The target is a transposase IS200-like domain-containing protein from Bacillaceae.

Target sequence: MARKHRNWIPGATYHITARGNRKDTLFYENKDYETYLELLTDIKEREQFHLHAYCLMPNHIHLLLEPIKTTPTKIIKFIHTNYAITFNRKYDLSGHVFQGRFHAKHVLDDEYFLKASQYIHLNPLEANIVKSPEAYKWSSYPAYLGQTQIPFLTVEKTLSYFKDQAELIKYTVEKQDPKKVLSKRGTVPTLTL

Starting minibinder sequence: DEDELSDEEIYELRREFVRKVLERSGLFSEEELDEIMDSGEAFKSMQAFFQVFEDKVADDITLSSWRRAFWEAMQEMDNDDFDEAFGDD

Backbone model:
């Protein structure tokens, strides 16, 4: 069967997802999550991209990724390949850690960007892993609340849609419609000097 | 008609990438490298490629050597070529 490939649009943002093989756990303990985040740090030092949001769930991952001079394929293959060999060595396993290729959905506009950000940050709450999204330390959400700093995370674009942190919190926790945020802020600021 | 690579060209891109990583890692003898390259199994997927390394990456030093070799080979490959060679899965 002929191989299918993807044509990446330069400068585009993608909602990346990948899951563990056979619905199995990707992360057993804190160090496993740290290993994945260290690989994100490593590739960020080597490739130019913006990571706007992420969530490392026990059995799957989410990234809101904007490659600049590289591709999602290079970024993800570096991380997942290195994670898989480290994981299998640690647990004396063999075979596939990730099920198939990662999924990438093109983020076409600001509405979808905001929806993807909200979705990614709410995933641990929606999965009943935590009682509030800020309690999950393996996502970007605590950094958006100023509770931690994540060197490979780009917060500026997401924050630009909100007047302040309180608006971001309300948008996320209340699952607000991104259209309501955009109608207040717009994509074109109208400032009078 | 398009600039899309044939299956044969994609195979050669994978083969060359794998060869570079194996050589640069310093973990394989010339005989081991020849055997791996002749079998062709390591070029079928990234997962198959890394199964070749299971007994060679034994500690943090060998892992570091492998990561460096992988990144260097990746950087030498054109983005479009890499996506065509490894973008399925």
């Amino acid at each position: 069967m002929a191989r299918k490939h993807r044509n990446w649009i330069p400068g585009a943002t993608y909602h990346i997802t990948a899951r563990g093989n056979r619905k199995d756990t990707l992360f057993y303990e804190n160090k496993d999550y740290e290993t994945y985040l260290e690989l994100l740090t490593d590739i960020k030092e080597r490739e130019q991209f913006h990571l706007h949001a992420y969530c490392l769930m026990p059995n799957h991952i989410h990234l809101l990724l904007e490659p600049i001079k590289t591709t999602p394929t290079k970024i993800i293959k570096f991380i997942h390949t290195n994670y898989a060999i480290t994981f299998n060595r640690k647990y004396d396993l063999s075979g596939h850690v990730f099920q198939g290729r990662f999924h990438a959905k093109h983020v076409l506009d600001d509405e979808y960007f905001l929806k993807a950000s909200q979705y990614i940050h709410l995933n641990p709450l929606e999965a009943n892993i935590v009682k509030s999204p800020e309690a999950y330390k393996w996502s970007s959400y605590p950094a958006y609340l100023g509770q931690t700093q994540i060197p490979f995370l780009t917060v500026e674009k997401t924050l630009s849609y909100f007047k302040d942190q309180a608006e971001l919190i309300k948008y996320t926790v209340e699952k607000q419609d991104p259209k309501k945020v955009l109608s207040k802020r717009g994509t074109v600021p109208t400032l009078t000097l | 008609d398009e600039d899309e690579l044939s299956d044969e060209e994609i195979y050669e891109l994978r083969r060359e990438f794998v060869r570079k990583v194996l050589e640069r890692s310093g973990l394989f003898s010339e005989e081991e490298l020849d055997e791996i390259m002749d079998s062709g199994e390591a070029f079928k997927s990234m997962q198959a490629f890394f199964q070749v390394f299971e007994d060679k990456v034994a500690d943090d030093i060998t892992l570091s050597s492998w990561r460096r070799a992988f990144w260097e080979a990746m950087q030498e490959m054109d983005n479009d070529d890499f996506d065509e060679a490894f973008g399925d899965d």

All structures and outcomes here are computed predictions, and none has been measured.

Problem: The starting design is the first parent sequence. What does N79E+D83V, in binder helix 5, do to it?

Solution: Predicted affinity falls sharply. Binder N79 hydrogen-bonds to target K74 and the K69 backbone, and binder D83 to target W8, T71 and T73. The variant cannot be placed reliably, probably because this polar network is disrupted, though the trial does not separate the two mutations.

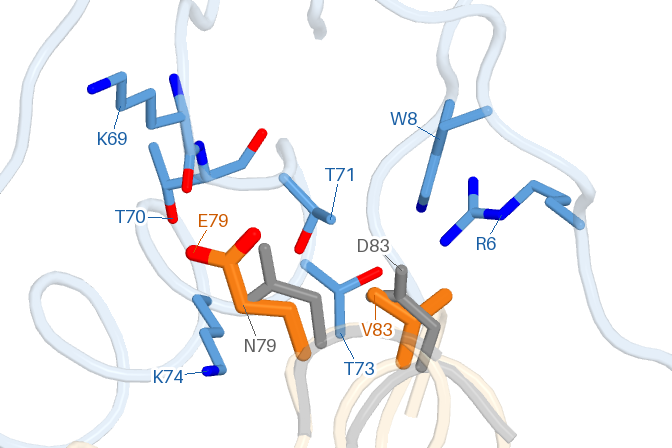
N79E+D83V laid onto the parent's pose near target W8, K69, T71, T73 and K74, with old side chains gray, new ones orange and target residues blue. Only one of the repeated predictions is pictured each time, with dashes for its possible hydrogen bonds; the text follows the consensus of the predictions, so the two can differ.

Problem: How does Q75K+D83Q, spanning binder helices 4 and 5, fare?

Solution: The pair is predicted to be very damaging, leaving the binding mode uncertain. Binder Q75 only grazes target E47, so the likelier cause lies at D83, whose hydrogen bonds a longer, neutral glutamine may not reproduce.

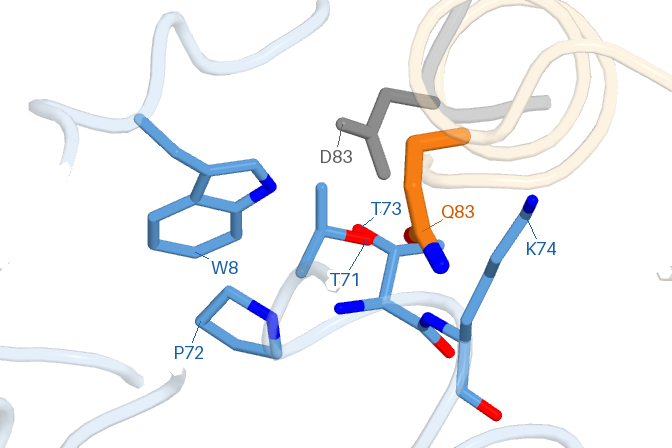
D83Q laid onto the parent's pose, beside target W8, T71 and T73.

Problem: What happens with D83V alone?

Solution: It is expected to reduce affinity greatly, and no dependable complex emerges. Valine's side chain cannot hydrogen-bond to target W8, T71 or T73, which suggests that the aspartate anchors this end of the binder.

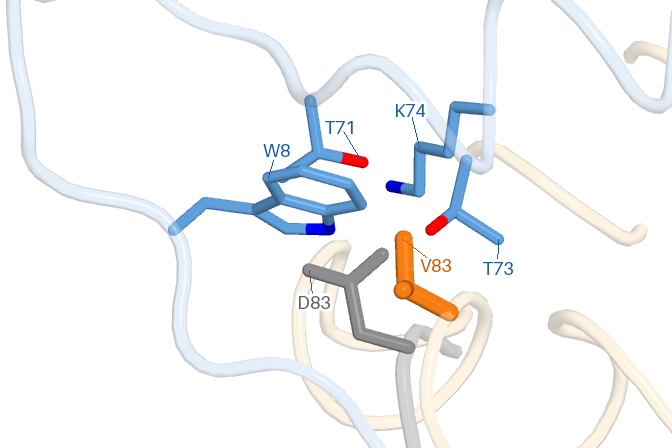
D83V laid onto the parent's pose, beside target W8, T71, T73 and K74.

Problem: What follows from A85R, also in helix 5?

Solution: Predicted affinity drops steeply. Binder A85 lies at the edge of target R3, and the variant has no clear placement. A bulky, positive arginine may crowd or repel that residue.

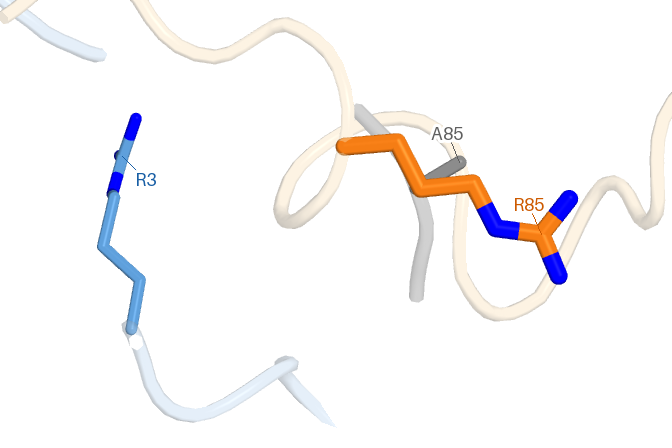
A85R beside target R3.

Problem: How does the binder respond to M77R, in the loop between helices 4 and 5?

Solution: This mutation is predicted to be very harmful, with no reliable pose. Binder M77 hydrogen-bonds to target K74 through its backbone, which arginine could also do, so that contact does not explain the loss.

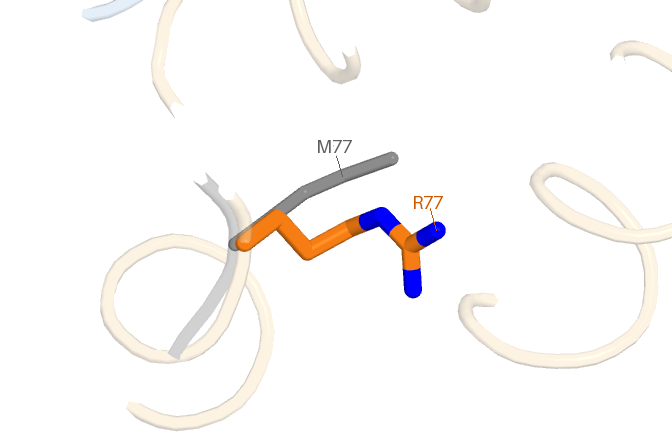
M77R, with no target residue near enough to draw.

Problem: What is the effect of G87Y, in the binder's C-terminal tail?

Solution: Predicted affinity hardly moves, and the parent sequence stays. The glycine backbone hydrogen-bonds to target R6 and R101. Tyrosine instead rests against target W8, R101 and F102, bonding to R101 and the F102 backbone. One set of contacts apparently substitutes for the other.

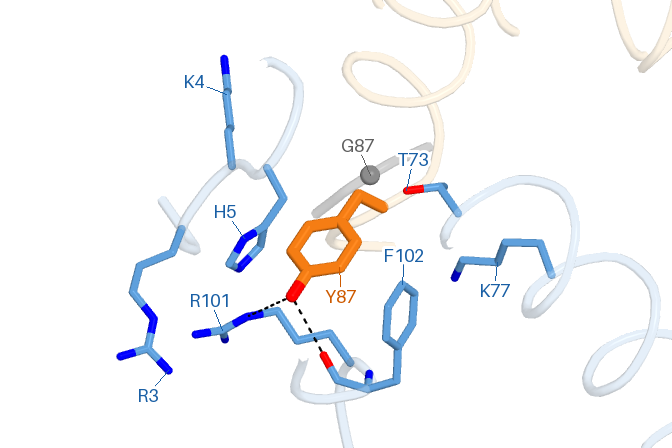
G87Y near target R3, H5, R101 and F102.

Problem: What does adding a hydroxyl through F50Y, in binder helix 3, do?

Solution: Predicted affinity rises, and F50Y enters the parent sequence. Phenylalanine lies against target T81, while tyrosine also reaches A84 and I85 and hydrogen-bonds to the G95 backbone. Nearby, binder Q47 and E54 gain hydrogen bonds to target H96 and N88, respectively. A side chain combining a nonpolar body with a polar tip seems to suit this mixed surface.

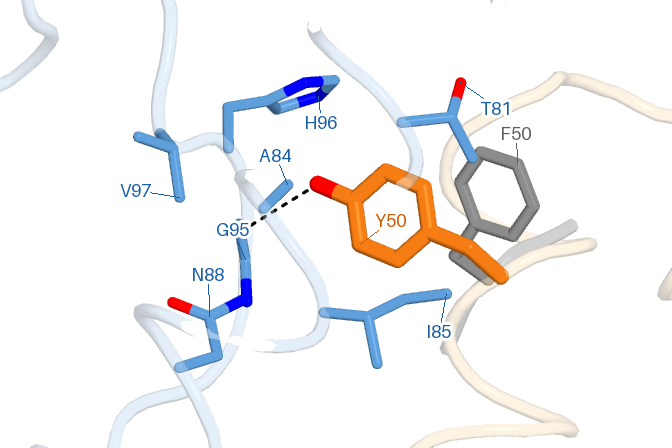
F50Y among target T81, A84, I85 and G95.

Problem: How does A58V, in the loop after helix 3, compare with the parent sequence?

Solution: It is predicted to be harmless but offers no gain, so it is not kept. Alanine and valine both merely brush target R89, probably leaving the extra bulk little to do.

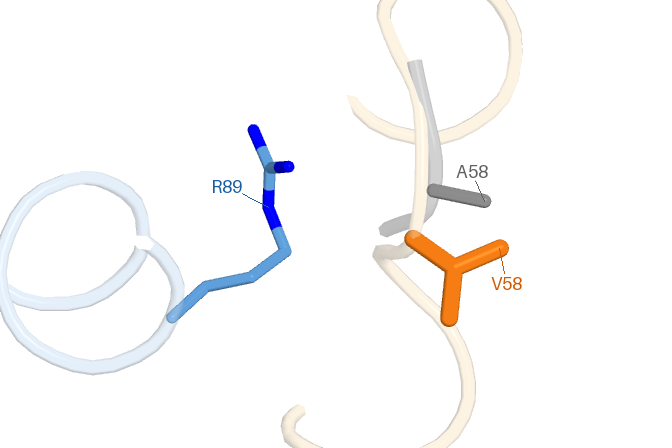
A58V beside target R89.

Problem: What about A58D at the same position?

Solution: A large fall in affinity is predicted, and the binder's placement becomes uncertain. Alanine's marginal contact with target R89 does not account for this, especially as aspartate might be expected to attract an arginine.

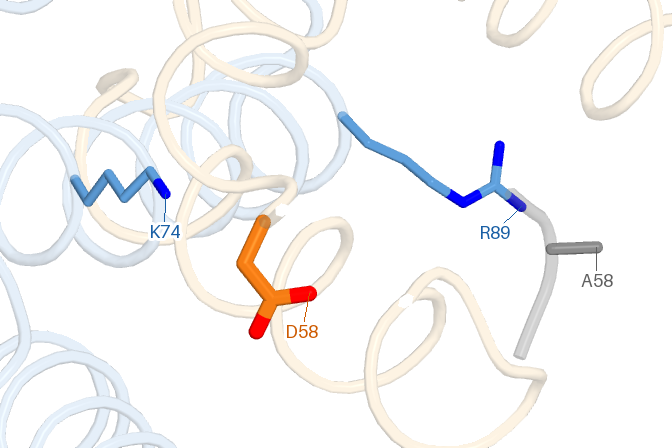
A58D laid onto the parent's pose, with target K74 and R89.

Problem: What comes of Q47E, an amide-to-acid mutation in helix 3?

Solution: The mutation is predicted to be tolerated, without displacing the parent sequence. Glutamine contacts target G95 and H96 and hydrogen-bonds to the latter, whereas glutamate keeps only the packing against H96. Elsewhere, the binder G87 backbone gains a bond to target R6, while binder R14 approaches the like-charged target R3. These shifts may roughly cancel.

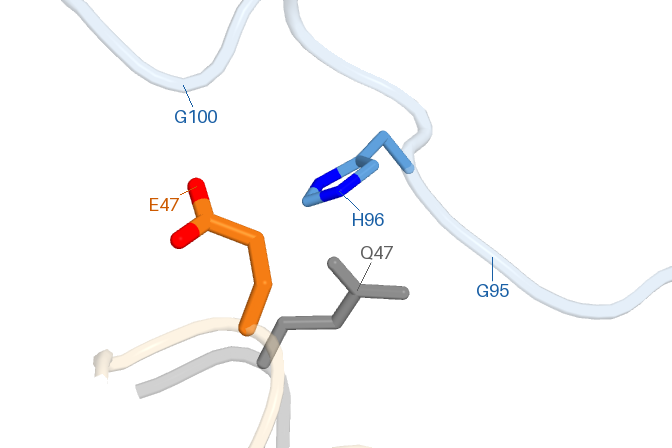
Q47E beside target G95 and H96.

Problem: How does D83F, which puts an aromatic ring in helix 5, turn out?

Solution: It is expected to reduce affinity severely. In the current parent sequence, binder D83 hydrogen-bonds to target W8 and T73 and, through its backbone, to R6. Phenylalanine yields no trustworthy pose, plausibly because its ring cannot replace the carboxylate's bonds.

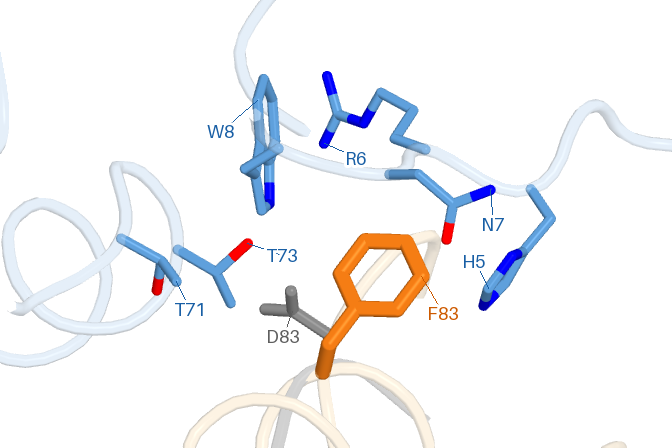
D83F among target R6, W8, T71 and T73.

Problem: What does Y50E+E54L, on neighbouring turns of helix 3, do?

Solution: The pair is predicted to be advantageous, and both mutations are carried forward. Binder E50 gives up tyrosine's contacts with target A84 and G95, but still lies against T81 and I85 and hydrogen-bonds to T81. Position 54 trades a hydrogen bond to target N88 for leucine packing across I85, N88 and R89. Binder F53 also meets target I85, while binder Q47 loses its bond to H96, V57 its contact with I85, and W66 its contact with T81. Better nonpolar cover around I85 may outweigh the losses, but neither mutation can be credited alone.

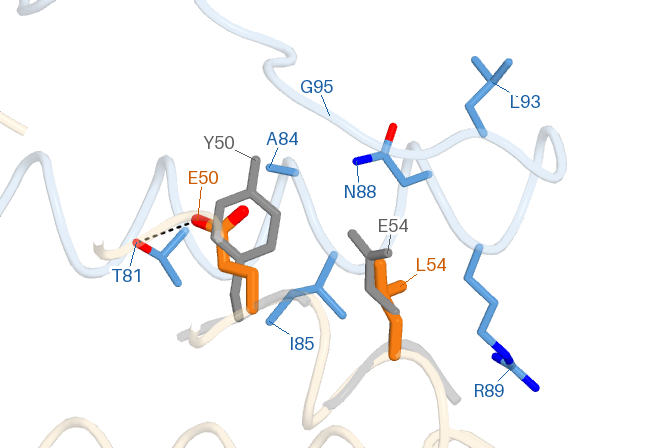
Y50E+E54L facing target T81, I85, N88 and R89.

Problem: What results from W66F, a smaller aromatic side chain in helix 4?

Solution: It is expected to enhance affinity and joins the parent sequence. Tryptophan hydrogen-bonds to target N82 and touches I85. Phenylalanine loses that bond but nestles against T81, N82 and I85, suggesting a closer fit to the target helix. Binder V57 takes over from F53 against target I85, while binder L54 loses its packing against R89 and binder E84 its bond to H5.

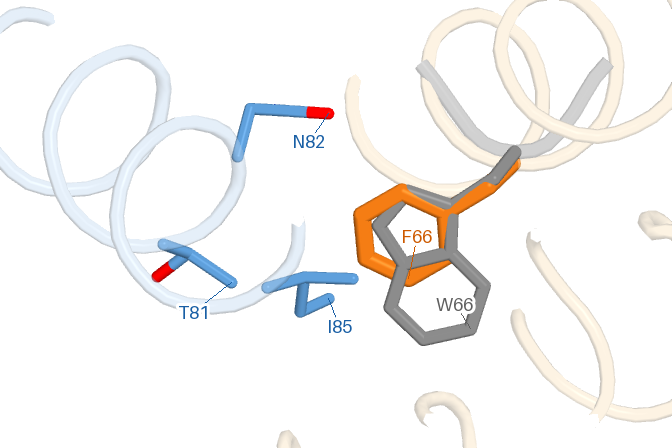
W66F against target T81, N82 and I85.

Problem: How does E50M+F66W, in helices 3 and 4, compare?

Solution: Predicted affinity falls a long way, so the pair is dropped. Methionine keeps glutamate's contacts with target T81 and I85 and adds A84, but tryptophan retains only I85 from phenylalanine's patch. Amid other packing shifts, binder R67 loses its salt bridge to target D42. Undoing W66F probably contributes, although methionine's share is not isolated.

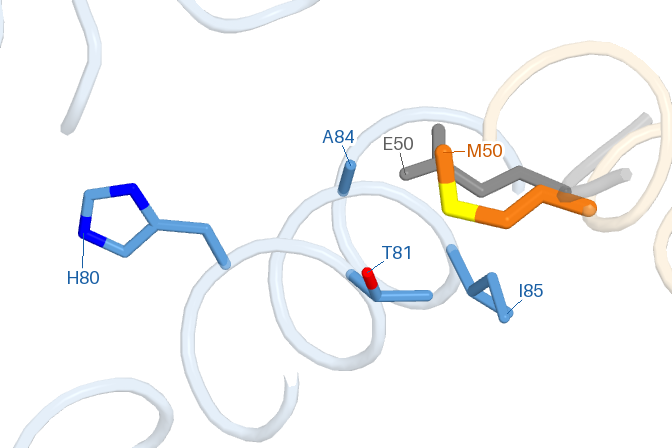
E50M near target H80, T81, A84 and I85.

Problem: What happens when E50R reverses the charge at this helix 3 position?

Solution: Predicted affinity holds about steady, and E50 remains. Arginine lies against target T81 and I85, as glutamate does, and also reaches A84. Binder M46 gains contacts with target K77 and T81, binder L54 shifts from I85 to R89, and binder N79 loses its bond to the K69 backbone. The sign of the charge at position 50 appears to matter little.

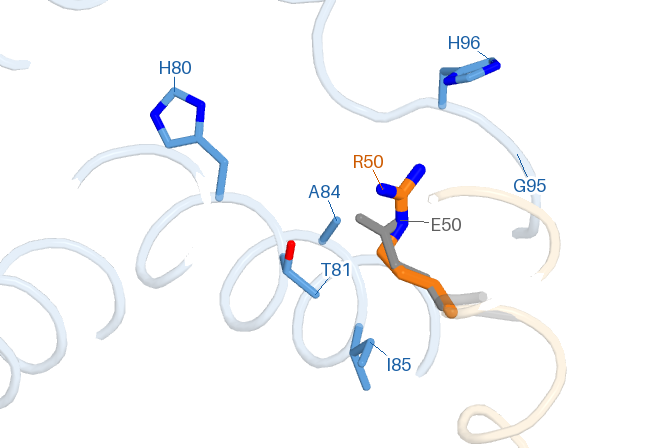
E50R near target T81, A84, I85 and G95.

The best design overall carries F50E+E54L+W66F relative to the starting sequence and is predicted to bind far better.

Final sequence: DEDELSDEEIYELRREFVRKVLERSGLFSEEELDEIMDSGEAFKSMQAFEQVFLDKVADDITLSSFRRAFWEAMQEMDNDDFDEAFGDD

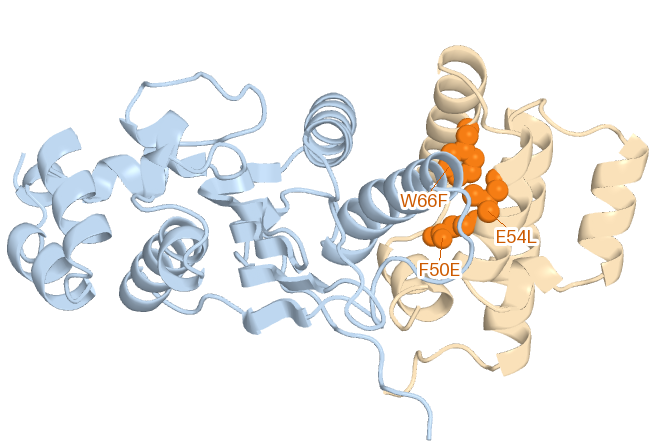
The whole final complex, with the target pale blue, the binder pale orange and the side chains of F50E+E54L+W66F as orange spheres.

The predictions favor a binder that pairs nonpolar packing along the target helix from K74 to R89 with a precise polar anchor. Binder F70, W71 and M74 cover target F78, and binder F82 lies against T73, K74 and K77. Around target T81 and I85, phenylalanine is preferred to tryptophan at binder position 66, and leucine at 54 does well alongside a long, polar-tipped glutamate or arginine at 50.

The anchor is aspartate at binder position 83, hydrogen-bonded to target W8 and T73. Binder N79 adds bonds to target K69 and K74, and binder R67 forms a salt bridge with target D42. Q47E, A58V and G87Y are predicted to make little difference. The predictions argue against valine or phenylalanine at 83, arginine at 77 or 85, aspartate at 58, and the pairs Q75K+D83Q and E50M+F66W.